# Side-chain replacements in a minibinder against a peroxiredoxin

The target was a peroxiredoxin from Thermoprotei.

Target sequence: MPVSRNIKTLKTTSVLVKPATVVTKIRNFTLTQDIPKGIGGEDKGPTPTEVLLASLAGCIGIVMAYHSERFNVDIDELKIDVEGDYDPRGFMGYNVKAGFTEIRARIEIKSNSPRDRVEELVRFVESHCPISDTLTSPTKVSIKYSLK

Starting binder sequence: EKYEIPMMEKGPGGLFLEKIEVEKIGEKKALVTAFMLENDKPVTKELEVSKENAEELAKKFIEELKKIFPDGNGRAFKGAFESILEALEKLFN

Backbone model:
């Protein structure tokens, strides 16, 4: 039996600044993405694939910090490294998967809190990070266009 | 020590240009290497340059790559040339 859902919508607006710089407005913030010069860009910002990895790291870090007190964990230092593997030929139209085939996050936590508490916090983060969940479960993506 | 210049160029017969590396190999010498895939097998094309001849040889190297990738993105090859020169400047200074 379906019930009313409390669904919020986040919105970004992006515009192209030729040849390949994409400037995105998000509330009152600006994010700039580009590609290296050897790929035809001006290298004025990270690539979209790099930004995806950064968004996962940010999600992990924020969720961990936000919930640390609830789990009785004091975090002295937190470092998050994220890697992703992909075949760049997919972008060029080769018959290979274009997206990441694996993404790996490494979390380094400095804390004097009991290991069991830290482990519980990490497990909570793994299952309640919106970006991680989006990456590991099917999410509908619809693309529509209009030509003027 | 070395600079990596990502590329993404599709060539005939499944040839793919994935990057160029610029690496210092001596006090006055550097190696410019194009890394390619030929049907999933790695293939390289190398050029040794000195500070004195770097610009002319790098230009020639890029023109050779454009012949190998005739449908390639001209802006990308121009950007690669500029990136090679920037890397060499940093390595030699």
């Amino acid at each position: 039996m379906p019930v009313s859902r409390n669904i919020k919508t986040l919105k970004t607006t992006s515009v192209l600044v030729k040849p390949a710089t994409v400037v995105t407005k998000i509330r009152n913030f600006t994010l700039t993405q580009d590609i290296p010069k050897g790929i035809g860009g001006e290298d004025k910002g990270p690539t979209p694939t790099e930004v995806l990895l950064a968004s996962l790291a940010g999600c992990i870090g924020i969720v961990m910090a936000y919930h640390s007190e609830r789990f009785n964990v004091d975090i002295d230092e937190l470092k998050i490294d994220v890697e992703g593997d992909y075949d760049p030929r997919g972008f060029m139209g080769y018959n290979v998967k274009a997206g990441f085939t694996e993404i790996r996050a490494r979390i380094e936590i400095k804390s004097n809190s009991p290991r069991d508490r830290v482990e519980e916090l990490v497990r909570f983060v793994e299952s309640h990070c919106p970006i991680s969940d989006t990456l590991t479960s099917p999410t509908k993506v619809s693309i529509k266009y209009s030509l003027k | 020590e070395k600079y990596e210049i990502p590329m993404m160029e599709k060539g005939p017969g499944g040839l793919f240009l994935e990057k160029i590396e610029v690496e210092k190999i001596g006090e006055k010498k550097a190696l410019v290497t194009a890394f390619m895939l030929e049907n999933d097998k790695p293939v390289t094309k190398e050029l040794e340059v000195s500070k004195e001849n770097a610009e002319e040889l790098a230009k020639k190297f890029i023109e050779e790559l454009k012949k190998i990738f005739p449908d390639g993105n001209g802006r990308a090859f121009k950007g690669a040339f500029e990136s090679i020169l920037e890397a060499l400047e940093k390595l030699f200074n």

All structures and binding effects were predicted by computation, and none was measured.

1. Phe16Leu, in the binder's second strand, gave a much poorer predicted binder than the starting design, which remained the incumbent. The phenyl ring had rested against target Pro88, Arg89, Met92 and Tyr94, whereas the mutant could not be placed reliably on the target. Leucine is also hydrophobic, but probably lacked the broad, flat surface needed to span these residues.

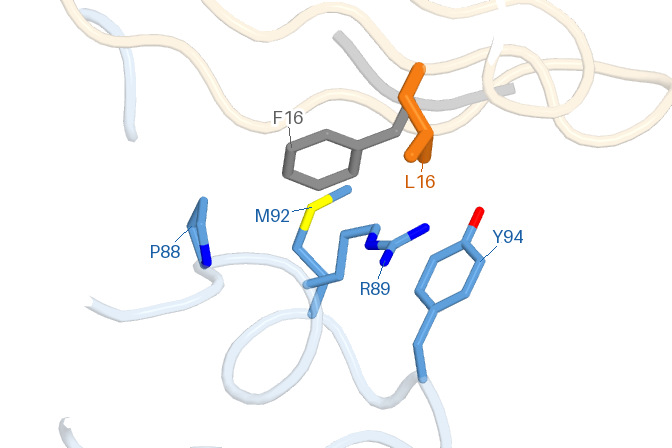
Phe16Leu is shown with the old side chain in gray, the new one in orange, and target Pro88, Arg89, Met92 and Tyr94 in blue. Only one of the repeated predictions is pictured each time, with dashes for its possible hydrogen bonds; the description keeps to bonds found in a majority of the models.

2. Gly79Asn and Ala80Ile, both in the second helix, made a poorer predicted binder and were dropped. The original small residues had only grazed target Lys37 and Gly38, and the mutant had no dependable binding arrangement. Either larger side chain may have crowded the helix's approach to the target.

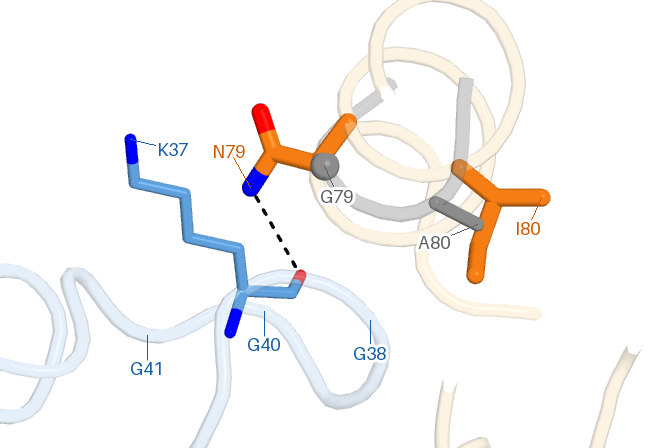
Gly79Asn and Ala80Ile are shown near target Lys37, Gly38, Gly40 and Gly41.

3. With Lys10Arg and Ala80Gly, the mutant was a better predicted binder and became the incumbent. On the first strand, Arg10 kept lysine's packing against target Tyr94 and added hydrogen bonds to the backbone of target Met92 and Gly93. Gly80, like alanine, scarcely reached target Lys37 and Gly38. The new bonds or the reduced bulk could have helped, but the two were not tested separately.

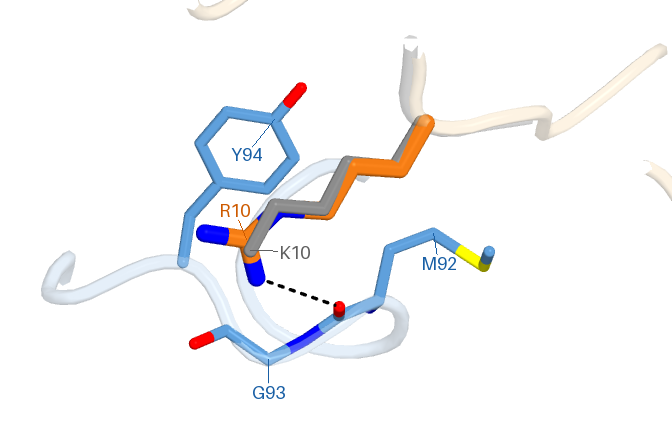
Lys10Arg is shown beside target Met92, Gly93 and Tyr94.

4. The first-strand replacements Met7Ile and Glu9Gln produced a poorer predicted binder than the incumbent. Ile7 lay against target Gly38 as methionine had, and position 9 stayed at the fringe of target Met92. These unchanged contacts did not explain the decline.

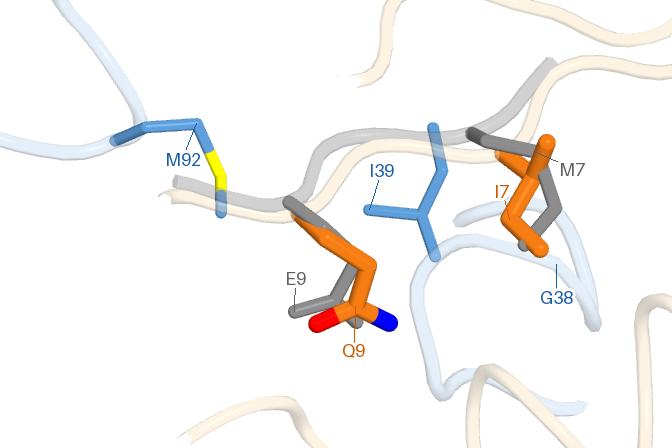
Met7Ile and Glu9Gln are shown with target Gly38, Ile39 and Met92.

5. Met8Leu left predicted binding about the same, so the incumbent stayed. From the first strand, methionine had reached a hydrophobic patch formed by target Ile39, Pro88, Phe91 and Met92. The shorter leucine lost Phe91 but held the others, which was apparently enough.

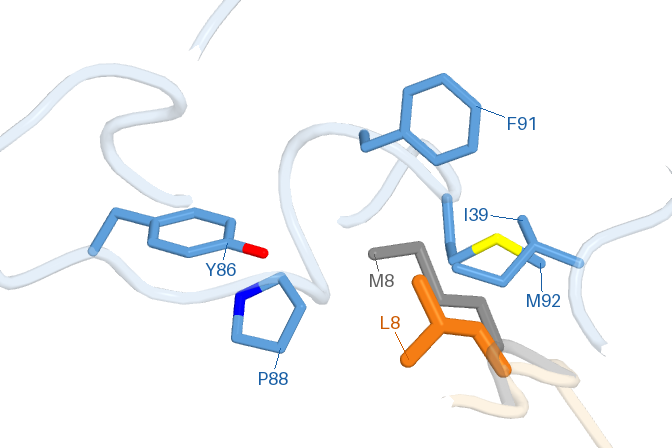
Met8Leu is shown among target Ile39, Tyr86, Pro88, Phe91 and Met92.

6. Combining Gly11Met, Asp40His, Gly79Trp and Gly80Tyr yielded a far poorer predicted binder, with no trustworthy placement on the target. The binder's loop residue Asp40 had formed a salt bridge with target Arg89, which histidine could not reproduce. Binder Gly11 had only brushed target Tyr94, as the two helix glycines had target Lys37 and Gly38. Lost charge pairing and added bulk were both plausible causes.

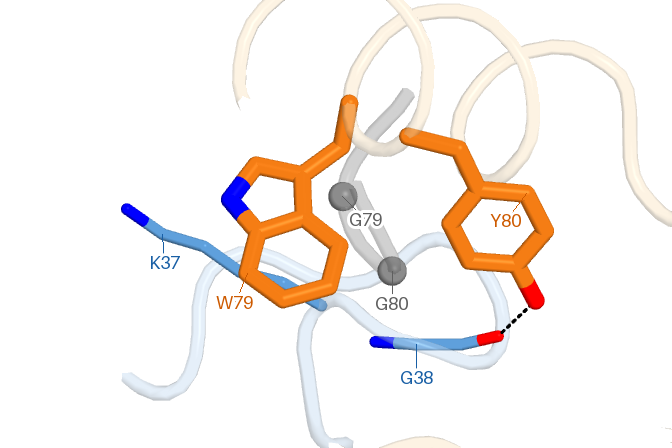
Gly79Trp and Gly80Tyr are shown next to target Lys37 and Gly38.

7. The mutant carrying Met7Leu and Ala76Ser was a poorer predicted binder and was set aside. Leu7 still met target Gly38. In the second helix, Ser76 kept alanine's contact with target Ile39 and gained a hydrogen bond to the backbone of target Gly40, while binder Met8 lost touch with target Phe91. A hydroxyl must give up water to bond at an interface, so the new bond may have earned little, though the loss of Met7 could also have mattered.

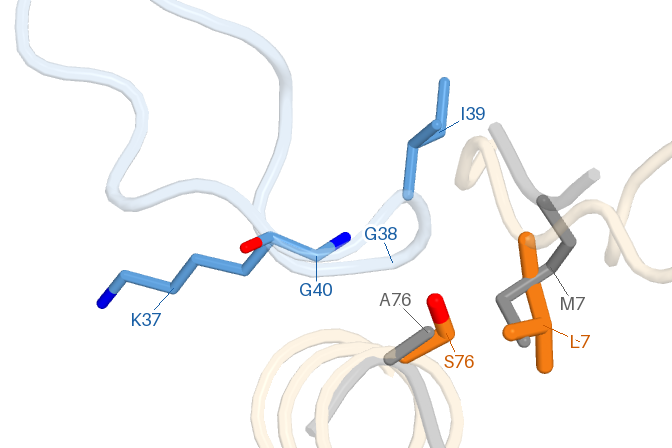
Ala76Ser and Met7Leu are shown with target Lys37, Gly38, Ile39 and Gly40.

8. Arg10Ala with Ala76Phe gave a much poorer predicted binder, for which no convincing complex emerged. Alanine at position 10 removed the side chain that had bonded to the backbone of target Met92 and Gly93 and leaned on Tyr94. Phenylalanine may also have been too large for the spot where binder Ala76 had met target Ile39.

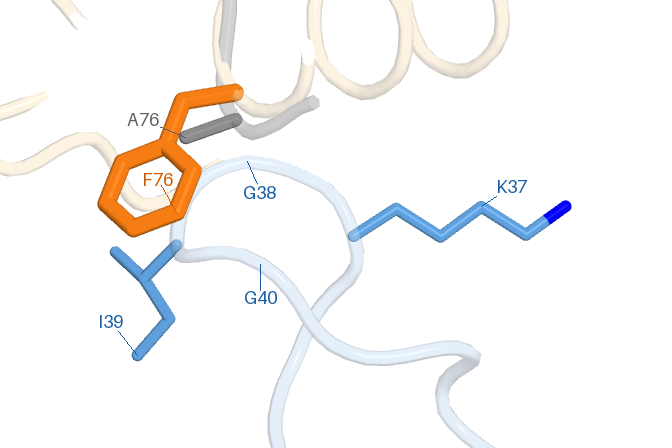
Ala76Phe is shown beside target Lys37, Gly38, Ile39 and Gly40.

9. Met8Gly and Leu15Arg together made a far poorer predicted binder. Without a side chain, position 8 gave up its hydrophobic packing and merely skimmed target Gly38, Ile39 and Met92. Binder Pro6 also lost contact with target Ile39, and binder Phe16 with target Tyr94. Arg15, on the second strand, preserved leucine's backbone hydrogen bond to Tyr94, so the uncovered patch seemed the likelier cause.

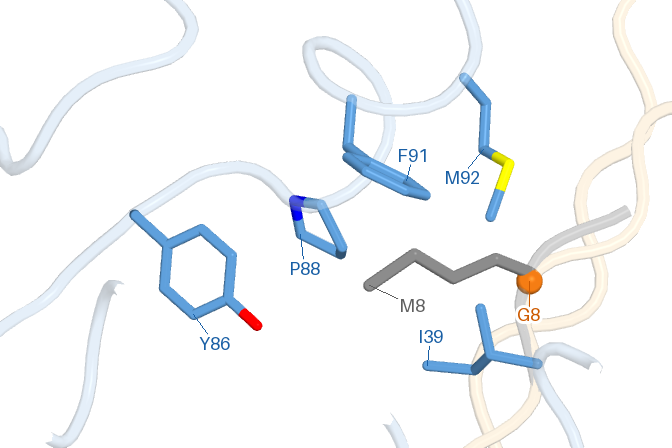
Met8Gly is shown among target Ile39, Tyr86, Pro88, Phe91 and Met92.

10. Pairing Arg10Glu with Phe16Tyr resulted in a much poorer predicted binder whose position on the target was uncertain. Glutamate could not donate arginine's hydrogen bonds to the backbone of target Met92 and Gly93. Tyrosine kept the ring that had met target Pro88, Arg89, Met92 and Tyr94, but its hydroxyl may have fitted badly. Either replacement could have been responsible.

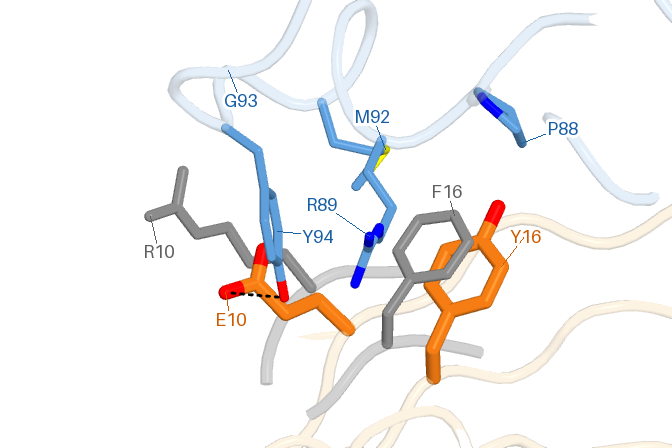
Phe16Tyr and Arg10Glu are shown with target Pro88, Arg89, Met92, Gly93 and Tyr94.

11. Pro6Arg and Arg75Val led to a poorer predicted binder. On the first strand, Arg6 retained proline's contact with target Pro36 and formed a salt bridge with target Glu50, but lost Ile39. On the second helix, Val75 kept target Gly40 but no longer reached Pro19. The new charge pair apparently did not make up for the lost packing.

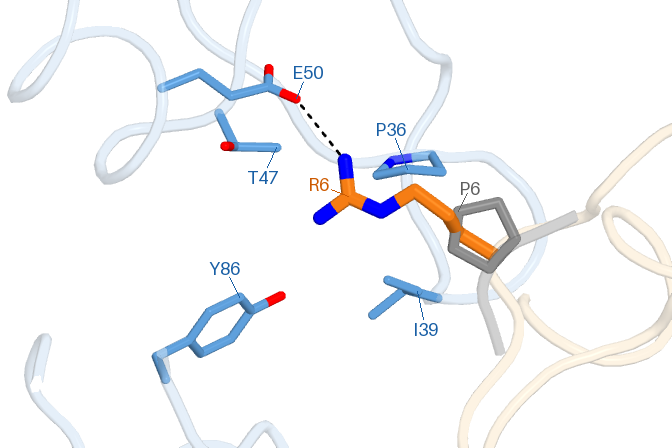
Pro6Arg is shown near target Pro36, Ile39, Thr47, Glu50 and Tyr86.

12. Met8Trp alone gave a better predicted binder, which became the incumbent. Tryptophan preserved methionine's contacts with target Ile39, Pro88, Phe91 and Met92 and extended to Tyr86. Its broad indole ring probably covered this hydrophobic, partly aromatic patch more fully than methionine or leucine had.

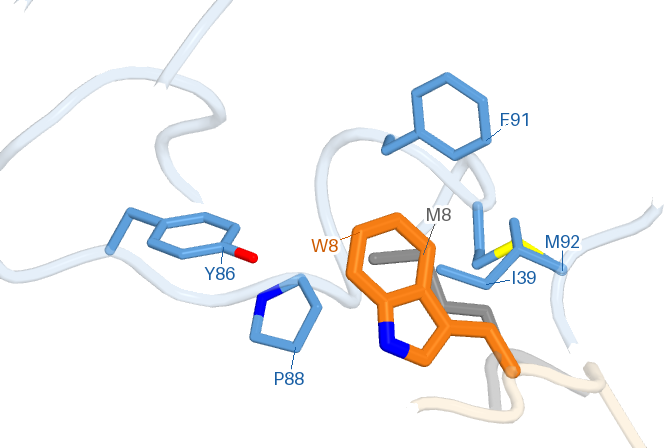
Met8Trp is shown among target Ile39, Tyr86, Pro88, Phe91 and Met92.

13. With Arg75Tyr and Ala76Val, the mutant was a poorer predicted binder than the new incumbent. Tyr75 still lay against target Pro19 and Gly40, and Val76 against target Ile39. Binder Trp8 even gained a hydrogen bond between its backbone and that of target Gly38, so the contacts offered no clear reason for the result.

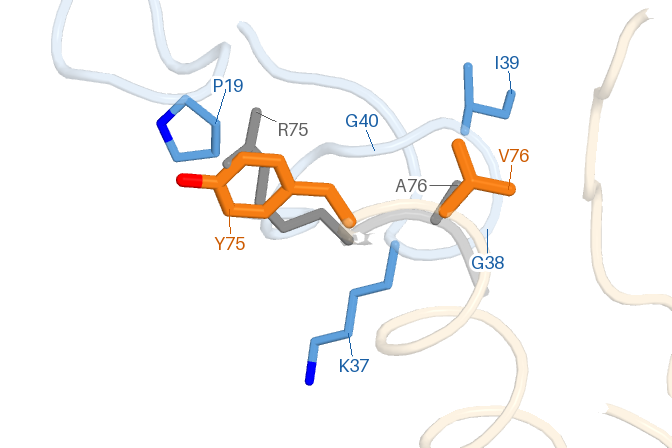
Arg75Tyr and Ala76Val are shown with target Pro19, Lys37, Gly38, Ile39 and Gly40.

14. Glu9Lys plus Asp40Asn produced a far poorer predicted binder that lacked a reliable bound structure. Glu9 had made only glancing contact with target Met92, whereas Asp40 had paired with target Arg89. Asparagine resembles aspartate in shape but is neutral, which suggested that the salt bridge mattered. The charge reversal at position 9 could have contributed too.

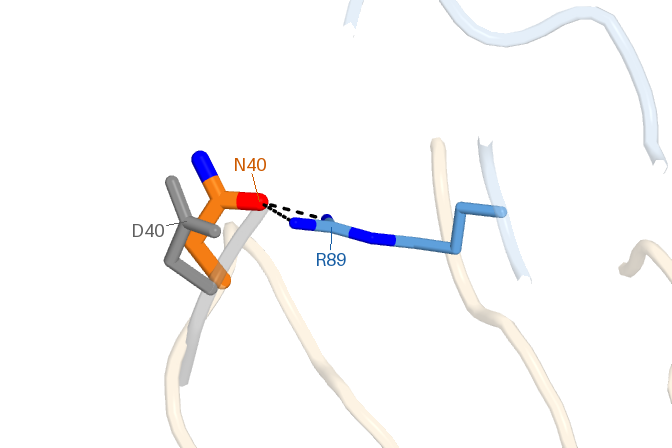
Asp40Asn is shown beside target Arg89.

15. Trp8Met and Gly79Asn made a much poorer predicted binder. Methionine gave up target Tyr86, and binder Pro6 lost target Ile39. Meanwhile, Asn79 pressed against target Lys37 and hydrogen-bonded to its backbone, and binder Arg10 gained packing with target Met92. Undoing the tryptophan replacement probably explained part of the decline, but its size hinted that Asn79 was costly despite its new contacts.

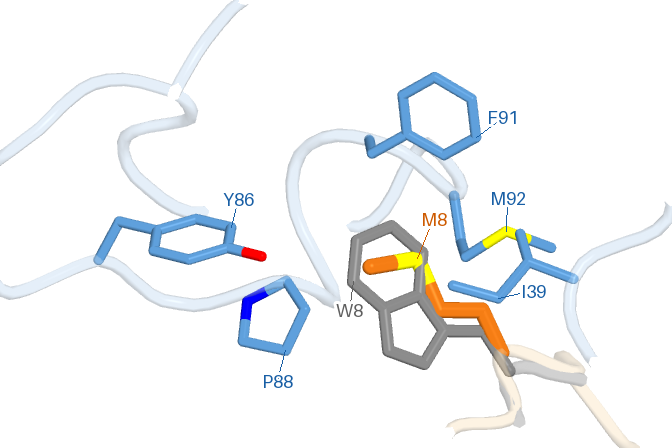
Trp8Met is shown among target Ile39, Tyr86, Pro88, Phe91 and Met92.

16. The mutant combining Arg10Lys, Leu57Gln, Gly74Asp and Ser83Val was a better predicted binder and took over as the incumbent. Lys10 stayed against target Tyr94 but lacked arginine's hydrogen bonds to the target backbone, which were thus dispensable here. Positions 57 and 74, in the first and second helices, had no lasting target contact before or after. Further along the second helix, Val83 settled against target Lys37, which serine had hardly reached. That added packing was a plausible source of the gain, although no mutant isolated it.

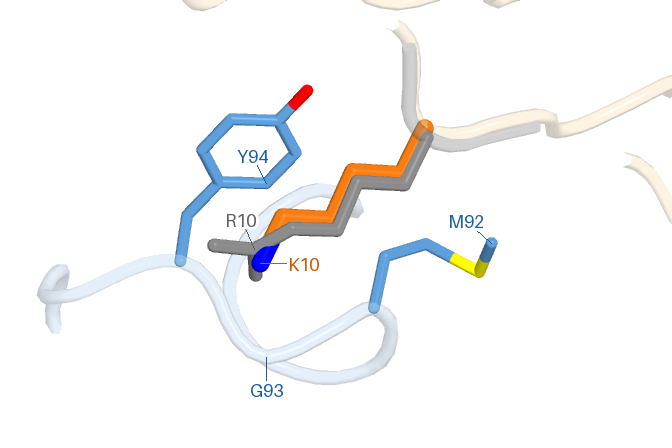
Arg10Lys is shown beside target Met92, Gly93 and Tyr94.

This last incumbent was the best design overall and a far better predicted binder than the start. It carried Met8Trp, Leu57Gln, Gly74Asp, Ala80Gly and Ser83Val, with position 10 back at its original lysine.

Final binder sequence: EKYEIPMWEKGPGGLFLEKIEVEKIGEKKALVTAFMLENDKPVTKELEVSKENAEEQAKKFIEELKKIFPDGNDRAFKGGFEVILEALEKLFN

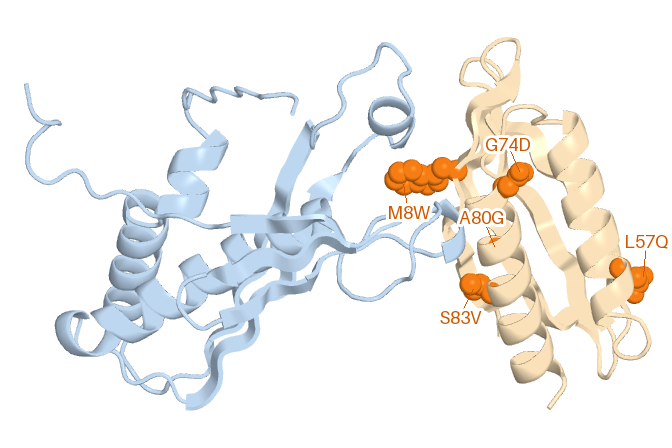
The final complex is shown with the target in pale blue, the binder in pale orange, and side chains that differ from the start as orange spheres.

For this target, the predictions favored two aromatic anchors on the binder: Trp8 against target Ile39, Tyr86, Pro88, Phe91 and Met92, and Phe16 against target Pro88, Arg89, Met92 and Tyr94. These preferences had the firmest support, since both positions were tested alone.

Combined replacements pointed more tentatively to an acidic binder residue at position 40 facing target Arg89, and to lysine or arginine at position 10 alongside target Tyr94, which the backbone at position 15 also held. Along the target stretch from Pro36 to Gly40, the predictions favored keeping binder Pro6, Met7 and Arg75, with alanine at 76, glycine at 79 and 80, and possibly valine at 83. They argued against stripping either anchor, neutralizing Asp40 or adding bulk at 76, 79 and 80. An extra hydrogen bond or salt bridge was no guarantee of better predicted binding.